User: The target is the bacterial NinB protein.

Target sequence: MAEKRRFVIRSREIAERAAEFVRGLPIRERPLEVVVRPHKSKRSLEQNAYYWQLIGEIADFMGDDKRSVSLEMKARFLEPVKIVRLSDGSQAAIYPSTADMTVKELAAFCEMIEAFAIRELGFVRMVA

Starting minibinder sequence: MSPEEFAREIRDTEQKEALRLFAKYAIDNPEEFSLTIEDIEELQVILDMIEGNPFDDVMKYLKKNNPSLAKLYEALKEEFYREVR

Structure prediction before any mutation:
Amino acid sequence: MAEKRRFVIRSREIAERAAEFVRGLPIRERPLEVVVRPHKSKRSLEQNAYYWQLIGEIADFMGDDKRSVSLEMKARFLEPVKIVRLSDGSQAAIYPSTADMTVKELAAFCEMIEAFAIRELGFVRMVA
Amino acid sequence: MSPEEFAREIRDTEQKEALRLFAKYAIDNPEEFSLTIEDIEELQVILDMIEGNPFDDVMKYLKKNNPSLAKLYEALKEEFYREVR
């Protein structure tokens, strides 16, 4: 029976509760693993969802797919983080993932995308 | 939160993390899998989608838009699940 527990460490009190839980874990033949990682906030998830909504609206407006629009916006407004080589000798640019951007960075990126779409593409959002 | 809801969230998180590890590995090693530029572009989109979407929705998107890449992941997924679990 595998038991999985998640603590969001917002305070010393919760951190101490998590430590107590780990101390009480059984030693098993198949060992347990403890994973500590950065928490993804509700605001971060909401901003990422907004990004894809915006991209989708632009794609629908242009008659393009989301993949093409997303990559075009990244190519236009972001610097590549690296270049990778493919088997045929060609290269592909790798851009920052929106999942790795801060809320503030992603919001700024969305603002640039929307301004460009309005000004250069004639994009109009349907707002009642 | 019910135990069933908690289990579902953990499973979704593990599945997304495994897919994320695969996508990052494949992008860094495109020659190992004979990836095309279209595959690299798709993997970047996948990495952006994981955070804000349920795993099943991300996989549904991938299977529809790049079924060969979806099949590649399905063949390798157990290795990445071991890294997560």
């Amino acid at each position: 029976m595998a038991e999985k527990r998640r603590f969001v460490i917002r305070s010393r009190e919760i951190a101490e509760r998590a430590a107590e839980f780990v101390r009480g874990l059984p030693i098993r033949e198949r060992p347990l693993e403890v994973v500590v990682r950065p928490h993804k906030s509700k605001r971060s998830l909401e901003q990422n969802a907004y990004y894809w909504q915006l991209i989708g609206e632009i794609a629908d407006f242009m008659g393009d797919d989301k993949r093409s629009v997303s990559l075009e916006m990244k190519a236009r407004f972001l610097e590549p983080v690296k270049i990778v080589r493919l088997s045929d000798g060609s290269q592909a640019a790798i851009y920052p993932s929106t999942a790795d951007m801060t809320v503030k960075e992603l919001a700024a990126f969305c603002e640039m995308i929307e301004a460009f779409a309005i000004r250069e593409l004639g994009f109009v959002r349907m707002v009642a | 939160m019910s135990p069933e809801e908690f289990a579902r969230e953990i499973r979704d998180t593990e599945q997304k993390e495994a897919l994320r590890l695969f996508a990052k590995y494949a992008i860094d090693n495109p020659e190992e899998f004979s990836l095309t530029i279209e595959d690299i572009e798709e993997l970047q989109v996948i990495l952006d989608m994981i955070e804000g979407n349920p795993f099943d929705d991300v996989m549904k998107y991938l299977k529809k838009n790049n079924p060969s890449l979806a099949k590649l992941y399905e063949a390798l997924k157990e290795e990445f699940y071991r890294e997560v679990r």

Model: Every structure and binding outcome here comes from a prediction, not a measurement.

User: Does the binder gain or lose predicted affinity with glutamine in place of Glu14 and valine in place of Glu83?

Model: Glu14 in helix 1 and Glu83 in helix 4 have no consistent contact with the target. The mutant is predicted to be neutral. Neither new residue engages the target, which probably explains why, and the starting design remains the parent sequence.

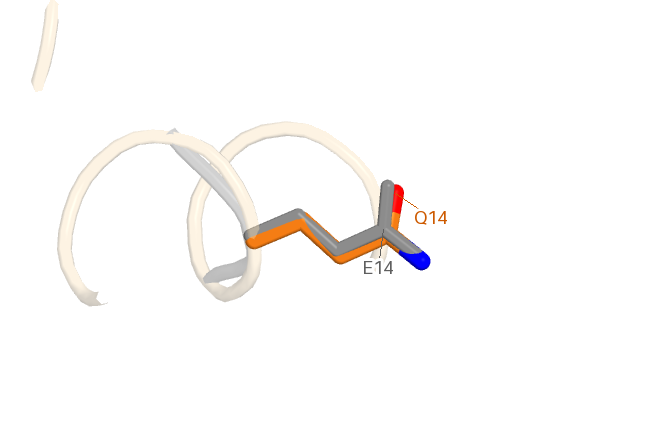
Glutamine (orange) in place of Glu14 (gray), with no target residue near enough to draw (blue in other close-ups). These views use one predicted model apiece and draw its polar contacts as dashes; only those that persist from model to model count as bonds in the text.

User: Do glutamine in place of Glu38 and alanine in place of Asp48 leave modelled binding intact?

Model: Both sit in helix 2. Glu38 forms a salt bridge with target Arg67. Asp48 forms one with target Lys74, hydrogen-bonds to Ser97 and Thr98, including the latter's backbone, and rests against Trp52 and Thr98. Predicted binding is severely impaired, with no reliable bound arrangement. Alanine cannot make Asp48's polar bonds, a likely cause, though the two mutations are not separated.

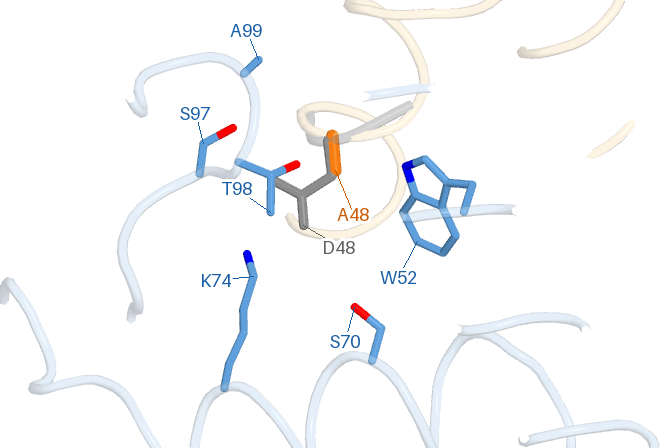
Alanine in place of Asp48, overlaid on the parent's pose near target Trp52, Lys74, Ser97 and Thr98.

User: Is a mutant with leucine in place of Ile37 and lysine in place of Glu38 predicted to bind more tightly than the parent sequence?

Model: Ile37, in helix 2, touches target Ala92, while Glu38 pairs with Arg67. The mutant is predicted to bind about as tightly and is not kept. Leucine still meets Ala92, but lysine only grazes Arg67, suggesting that this salt bridge is dispensable. Elsewhere, binder Lys24 gains a bridge to target Asp100, and binder Phe6 leaves target Lys4.

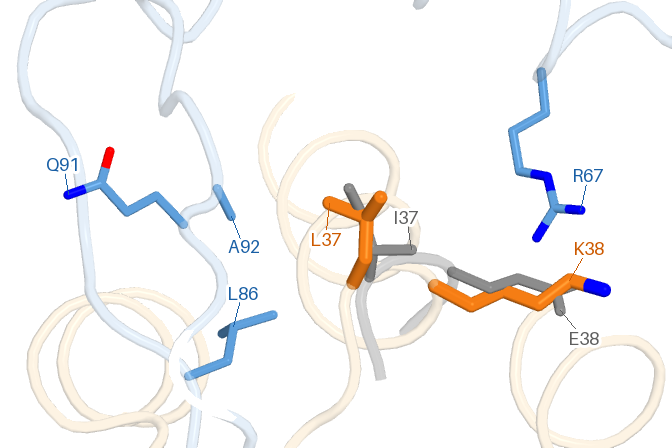
Leucine and lysine in place of Ile37 and Glu38, with target Arg67, Leu86 and Ala92.

User: Are arginine in place of Glu14 and alanine in place of Glu83 tolerated without loss of predicted affinity?

Model: Neither glutamate holds on to the target. The mutations are tolerated, with computed affinity about the same, so the parent sequence stays. The replacements form no lasting contacts either, which may be why even a charge reversal matters little.

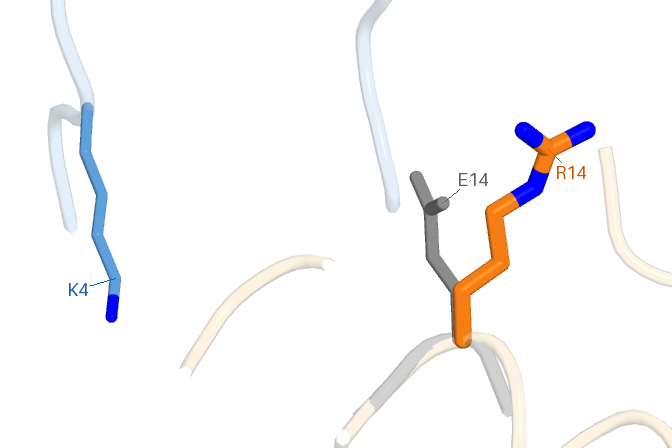
Arginine in place of Glu14, with target Lys4.

User: Is computed binding better or worse with leucine in place of Ile27, methionine in place of Glu42 and asparagine in place of Asp48?

Model: Ile27 in helix 1 touches target Ile94, Glu42 in helix 2 pairs with target Arg67, and Asp48 bonds to target Lys74, Ser97 and Thr98. Predicted binding is much worse, and no convincing complex emerges. Asparagine has aspartate's size but lacks the charge that suits Lys74. That is a plausible cause, although the other mutations may contribute.

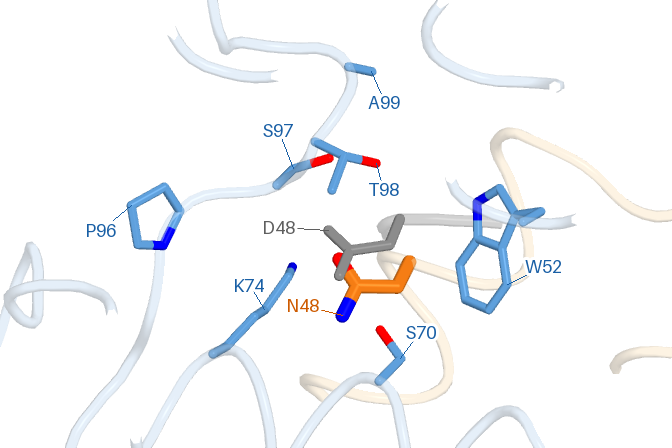
Asparagine in place of Asp48, with target Trp52, Lys74, Ser97 and Thr98.

User: Do leucine in place of Asp48 and isoleucine in place of Met49 leave predicted binding intact?

Model: Both original residues lie against target Trp52, and Asp48 also makes its polar bonds. Modelled binding suffers badly, leaving the binder's placement uncertain. Leucine probably leaves the target's lysine and hydroxyl groups without a partner, while isoleucine's share of the loss is unknown.

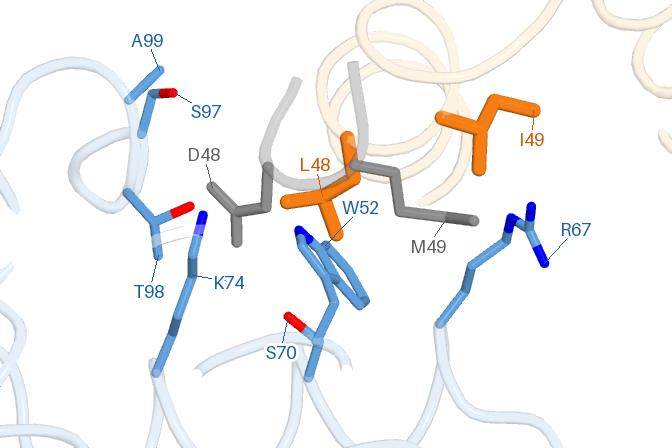
Leucine and isoleucine in place of Asp48 and Met49, with target Trp52, Lys74 and Thr98.

User: Is modelled binding tighter with arginine in place of Leu35 and tyrosine in place of Glu83?

Model: Leu35, in a loop, only brushes target Leu86, and Glu83 has no regular partner on the target. Predicted binding is about as tight as before, so the parent sequence is unchanged. Arginine also just skims Leu86, tyrosine finds no stable contact, and binder Glu31 loses its packing against Leu86. Both mutated positions seem peripheral.

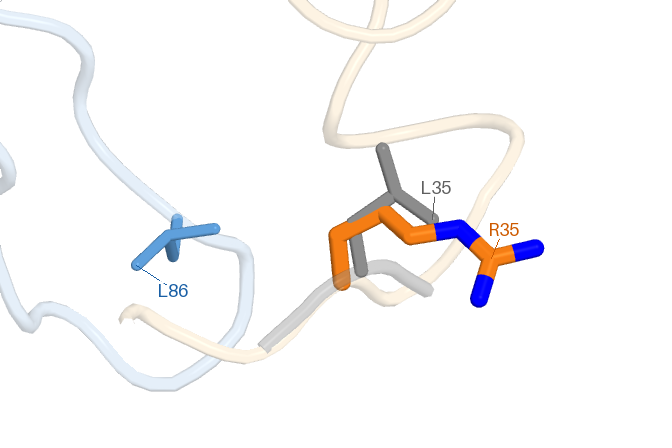
Arginine in place of Leu35, beside target Leu86.

User: Can the binder tolerate isoleucine in place of Gln44, valine in place of Met49 and tyrosine in place of Glu51?

Model: All are in helix 2. Gln44 hydrogen-bonds to the target backbone at Ala93 and Tyr95 and touches Ile94. Met49 meets target Trp52, while Glu51 lies against target Lys40, Leu45 and Ala99, forming a salt bridge with the lysine. Predicted affinity drops sharply, with no dependable complex. Isoleucine cannot reproduce glutamine's side-chain hydrogen bonds, which may explain it, but no mutation is isolated.

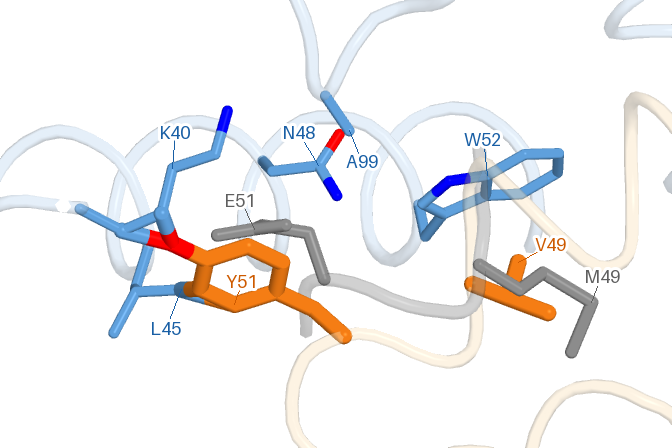
Tyrosine in place of Glu51 and valine in place of Met49, with target Lys40, Leu45 and Trp52.

User: Do glutamate in place of Asp28, tyrosine in place of Gln44 and serine in place of Gly52 improve or worsen computed binding?

Model: Asp28 in helix 1 pairs with target Lys82, Gln44 bonds to the target backbone, and Gly52 in helix 2 grazes target Asn48. The mutations greatly worsen predicted binding, and the binder finds no clear placement. Tyrosine may fit poorly where glutamine's amide meets the backbone, though the other two could also matter.

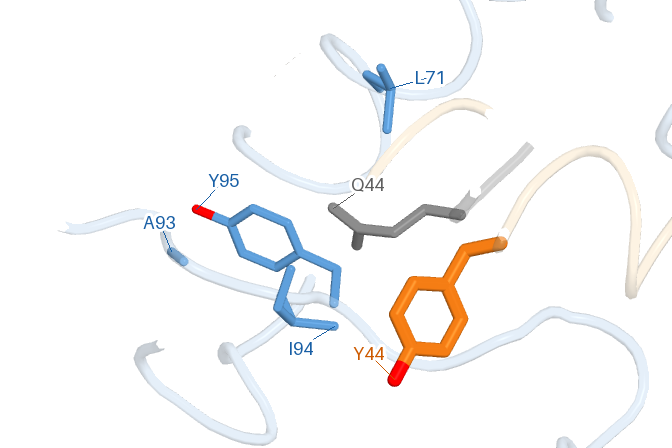
Tyrosine in place of Gln44, with target Leu71, Ala93, Ile94 and Tyr95.

User: Is predicted binding intact with glutamate in place of Pro30, proline in place of Thr36 and glutamine in place of Glu51?

Model: In the binder's loop, Pro30 rests on target Val84 and Leu86, and Thr36 brushes Leu86. Glu51 meets target Lys40, Leu45 and Ala99. Computed binding is heavily impaired, with no trustworthy structure to inspect. Moving a proline could reshape the loop, and glutamate suits that hydrophobic patch poorly, but the cause is unresolved.

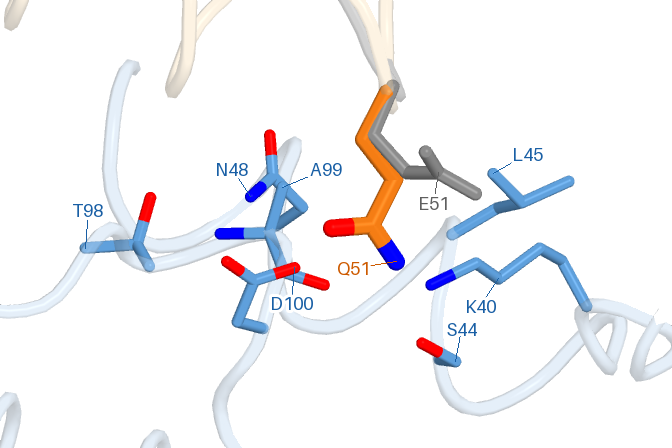
Glutamine in place of Glu51, overlaid on the parent's pose near target Lys40, Leu45 and Ala99.

User: Is the mutant with leucine in place of Ile37 and tyrosine in place of Met49 expected to bind more tightly?

Model: Ile37 touches target Ala92, and Met49 touches target Trp52. The mutant is predicted to bind more tightly and becomes the parent sequence. Both contacts persist, and binder Glu51 now also meets target Asn48. An aromatic partner may suit Trp52. Since Leu37 appears in an earlier neutral mutant, tyrosine is the likelier contributor, though it is not tested alone.

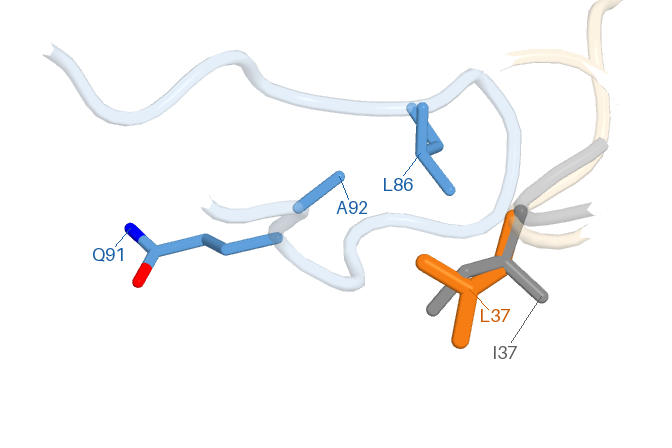
Leucine in place of Ile37, with target Leu86, Gln91 and Ala92.

User: Are isoleucine in place of Leu47 and aspartate in place of Glu51 tolerated?

Model: Leu47, in helix 2, lightly touches target Ser97 and Ala99. Glu51 lies along target Lys40, Leu45, Asn48 and Ala99. Predicted affinity is lower, so the mutant is dropped. Isoleucine keeps the same faint contacts. Aspartate makes a salt bridge with Lys40 and a backbone hydrogen bond to Asn48 but loses the packing, perhaps because it is too short.

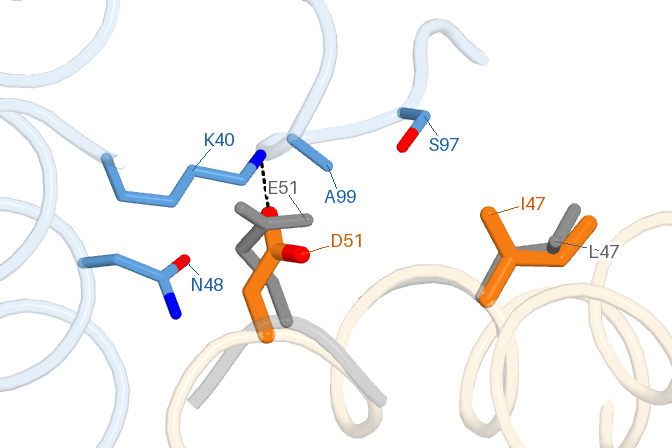
Aspartate in place of Glu51 and isoleucine in place of Leu47, with target Lys40, Asn48, Ser97 and Ala99.

User: Do glutamate in place of Thr13, tyrosine in place of Glu51 and threonine in place of Gly52 help or hurt modelled binding?

Model: Thr13, in helix 1, has no settled target contact. Glu51 covers the target patch around Leu45, and Gly52 scarcely reaches target Asn48. Predicted binding improves, and all three mutations join the parent sequence.

Glu13 forms a salt bridge with target Lys40. Tyr51 spreads over target Lys40, Ser44, Leu45, Asn48 and Ala99, with a hydrogen bond to Ser44 and a backbone hydrogen bond to Lys40. Thr52 meets target Leu45 and Asn48. Fuller packing and the new charge pair may both help. Tyr51's presence here also suggests that the earlier loss involving it owes more to the accompanying mutations.

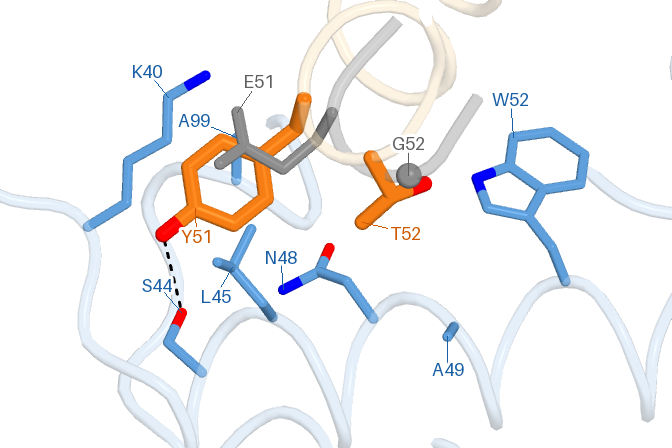
Tyrosine and threonine in place of Glu51 and Gly52, with target Lys40, Ser44, Leu45 and Asn48.

User: Do lysine in place of Glu38 and isoleucine in place of Asp48 preserve predicted binding?

Model: Glu38 pairs with target Arg67, and Asp48 still bonds to target Lys74, Ser97 and Thr98. Modelled binding is far weaker, with no credible complex. Lys38 is tolerated in an earlier mutant, so losing the aspartate's polar network is the likelier cause.

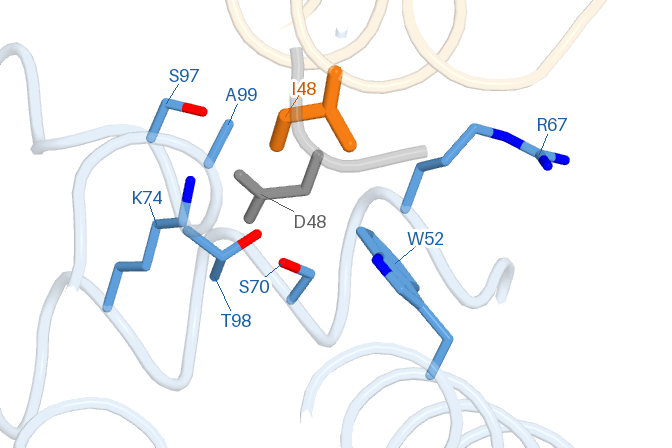
Isoleucine in place of Asp48, with target Trp52, Lys74, Ser97 and Thr98.

User: Is a mutant with aspartate in place of Glu38 and glutamine in place of Val45 predicted to bind more tightly than the parent sequence?

Model: Glu38 bridges to target Arg67, and Val45, in helix 2, nestles against target Trp52, Arg67 and Leu71. The mutant is expected to bind less tightly and is set aside. Asp38 has no persistent contact. Gln45 touches Arg67 and hydrogen-bonds to its backbone but loses Trp52 and Leu71, suggesting that a polar side chain fits poorly here. Binder Tyr61 gains contact with Arg67, while binder Phe6 and Tyr51 lose packing against target Lys4 and Ser44, respectively.

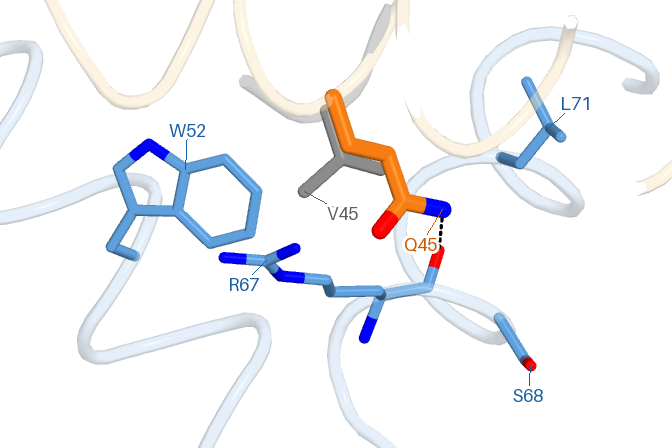
Glutamine in place of Val45, with target Trp52, Arg67 and Leu71.

User: Are aspartate in place of Glu38 and isoleucine in place of Val45 tolerated without loss of computed affinity?

Model: Again, both original residues meet target Arg67, and Val45 also touches Trp52 and Leu71. The pair is tolerated, and predicted affinity even improves, so it is kept. Asp38 forms a salt bridge with Arg67, and Ile45 sits against Arg67 and Leu71. This mutant differs from the previous one only at position 45, so isoleucine outperforms glutamine, probably through hydrophobic packing. The gain over the parent sequence could involve both mutations.

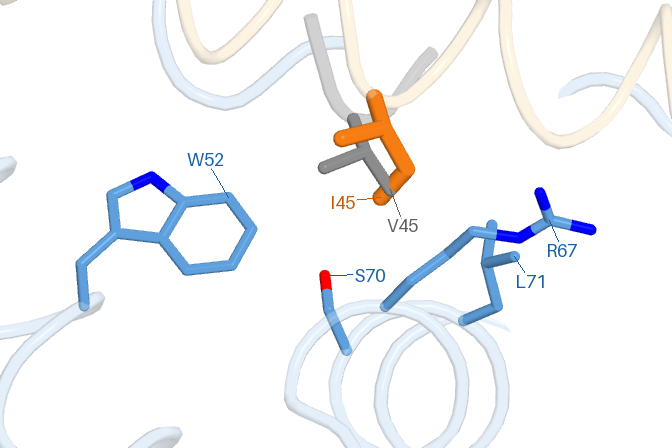
Isoleucine in place of Val45, with target Trp52, Arg67 and Leu71.

User: Which design is best overall, and what does this target want from a binder?

Model: That last mutant is best, with predicted binding far better than the starting design's. It carries Glu13, Leu37, Asp38, Ile45, Tyr49, Tyr51 and Thr52.

Final sequence: MSPEEFAREIRDEEQKEALRLFAKYAIDNPEEFSLTLDDIEELQIILDYIYTNPFDDVMKYLKKNNPSLAKLYEALKEEFYREVR

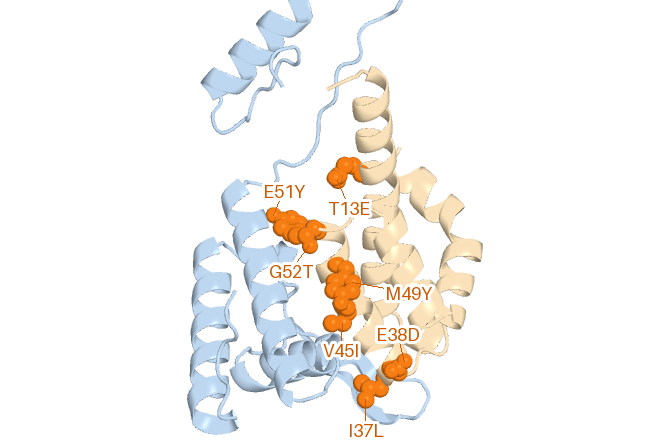
The final complex, with the target pale blue, the binder pale orange and the changed side chains as orange spheres.

The predictions favor an interface built on binder helix 2, with two polar anchors: Asp48 for target Lys74, Ser97 and Thr98, and Gln44 for the target backbone at Ala93 and Tyr95. Every mutant replacing either fares far worse, though each also carries other mutations.

Around these anchors, they favor hydrophobic isoleucine at 45 against target Leu71, tyrosine at 49 against target Trp52, and a large tyrosine at 51 with threonine at 52 near target Asn48. Acidic binder residues face the target's positive charges: 13 meets Lys40, 28 meets Lys82, and 38, 41 and 42 surround Arg67, although the charge at 38 appears optional. Binder Ile27, Pro30 and Leu37 cover hydrophobic residues on the target's strands.

Besides keeping the anchors, the predictions suggest avoiding glutamine at 45 and, less certainly, a short side chain at 51 or a relocated proline in the loop. Mutations at 14, 35 and 83 offer no evident gain.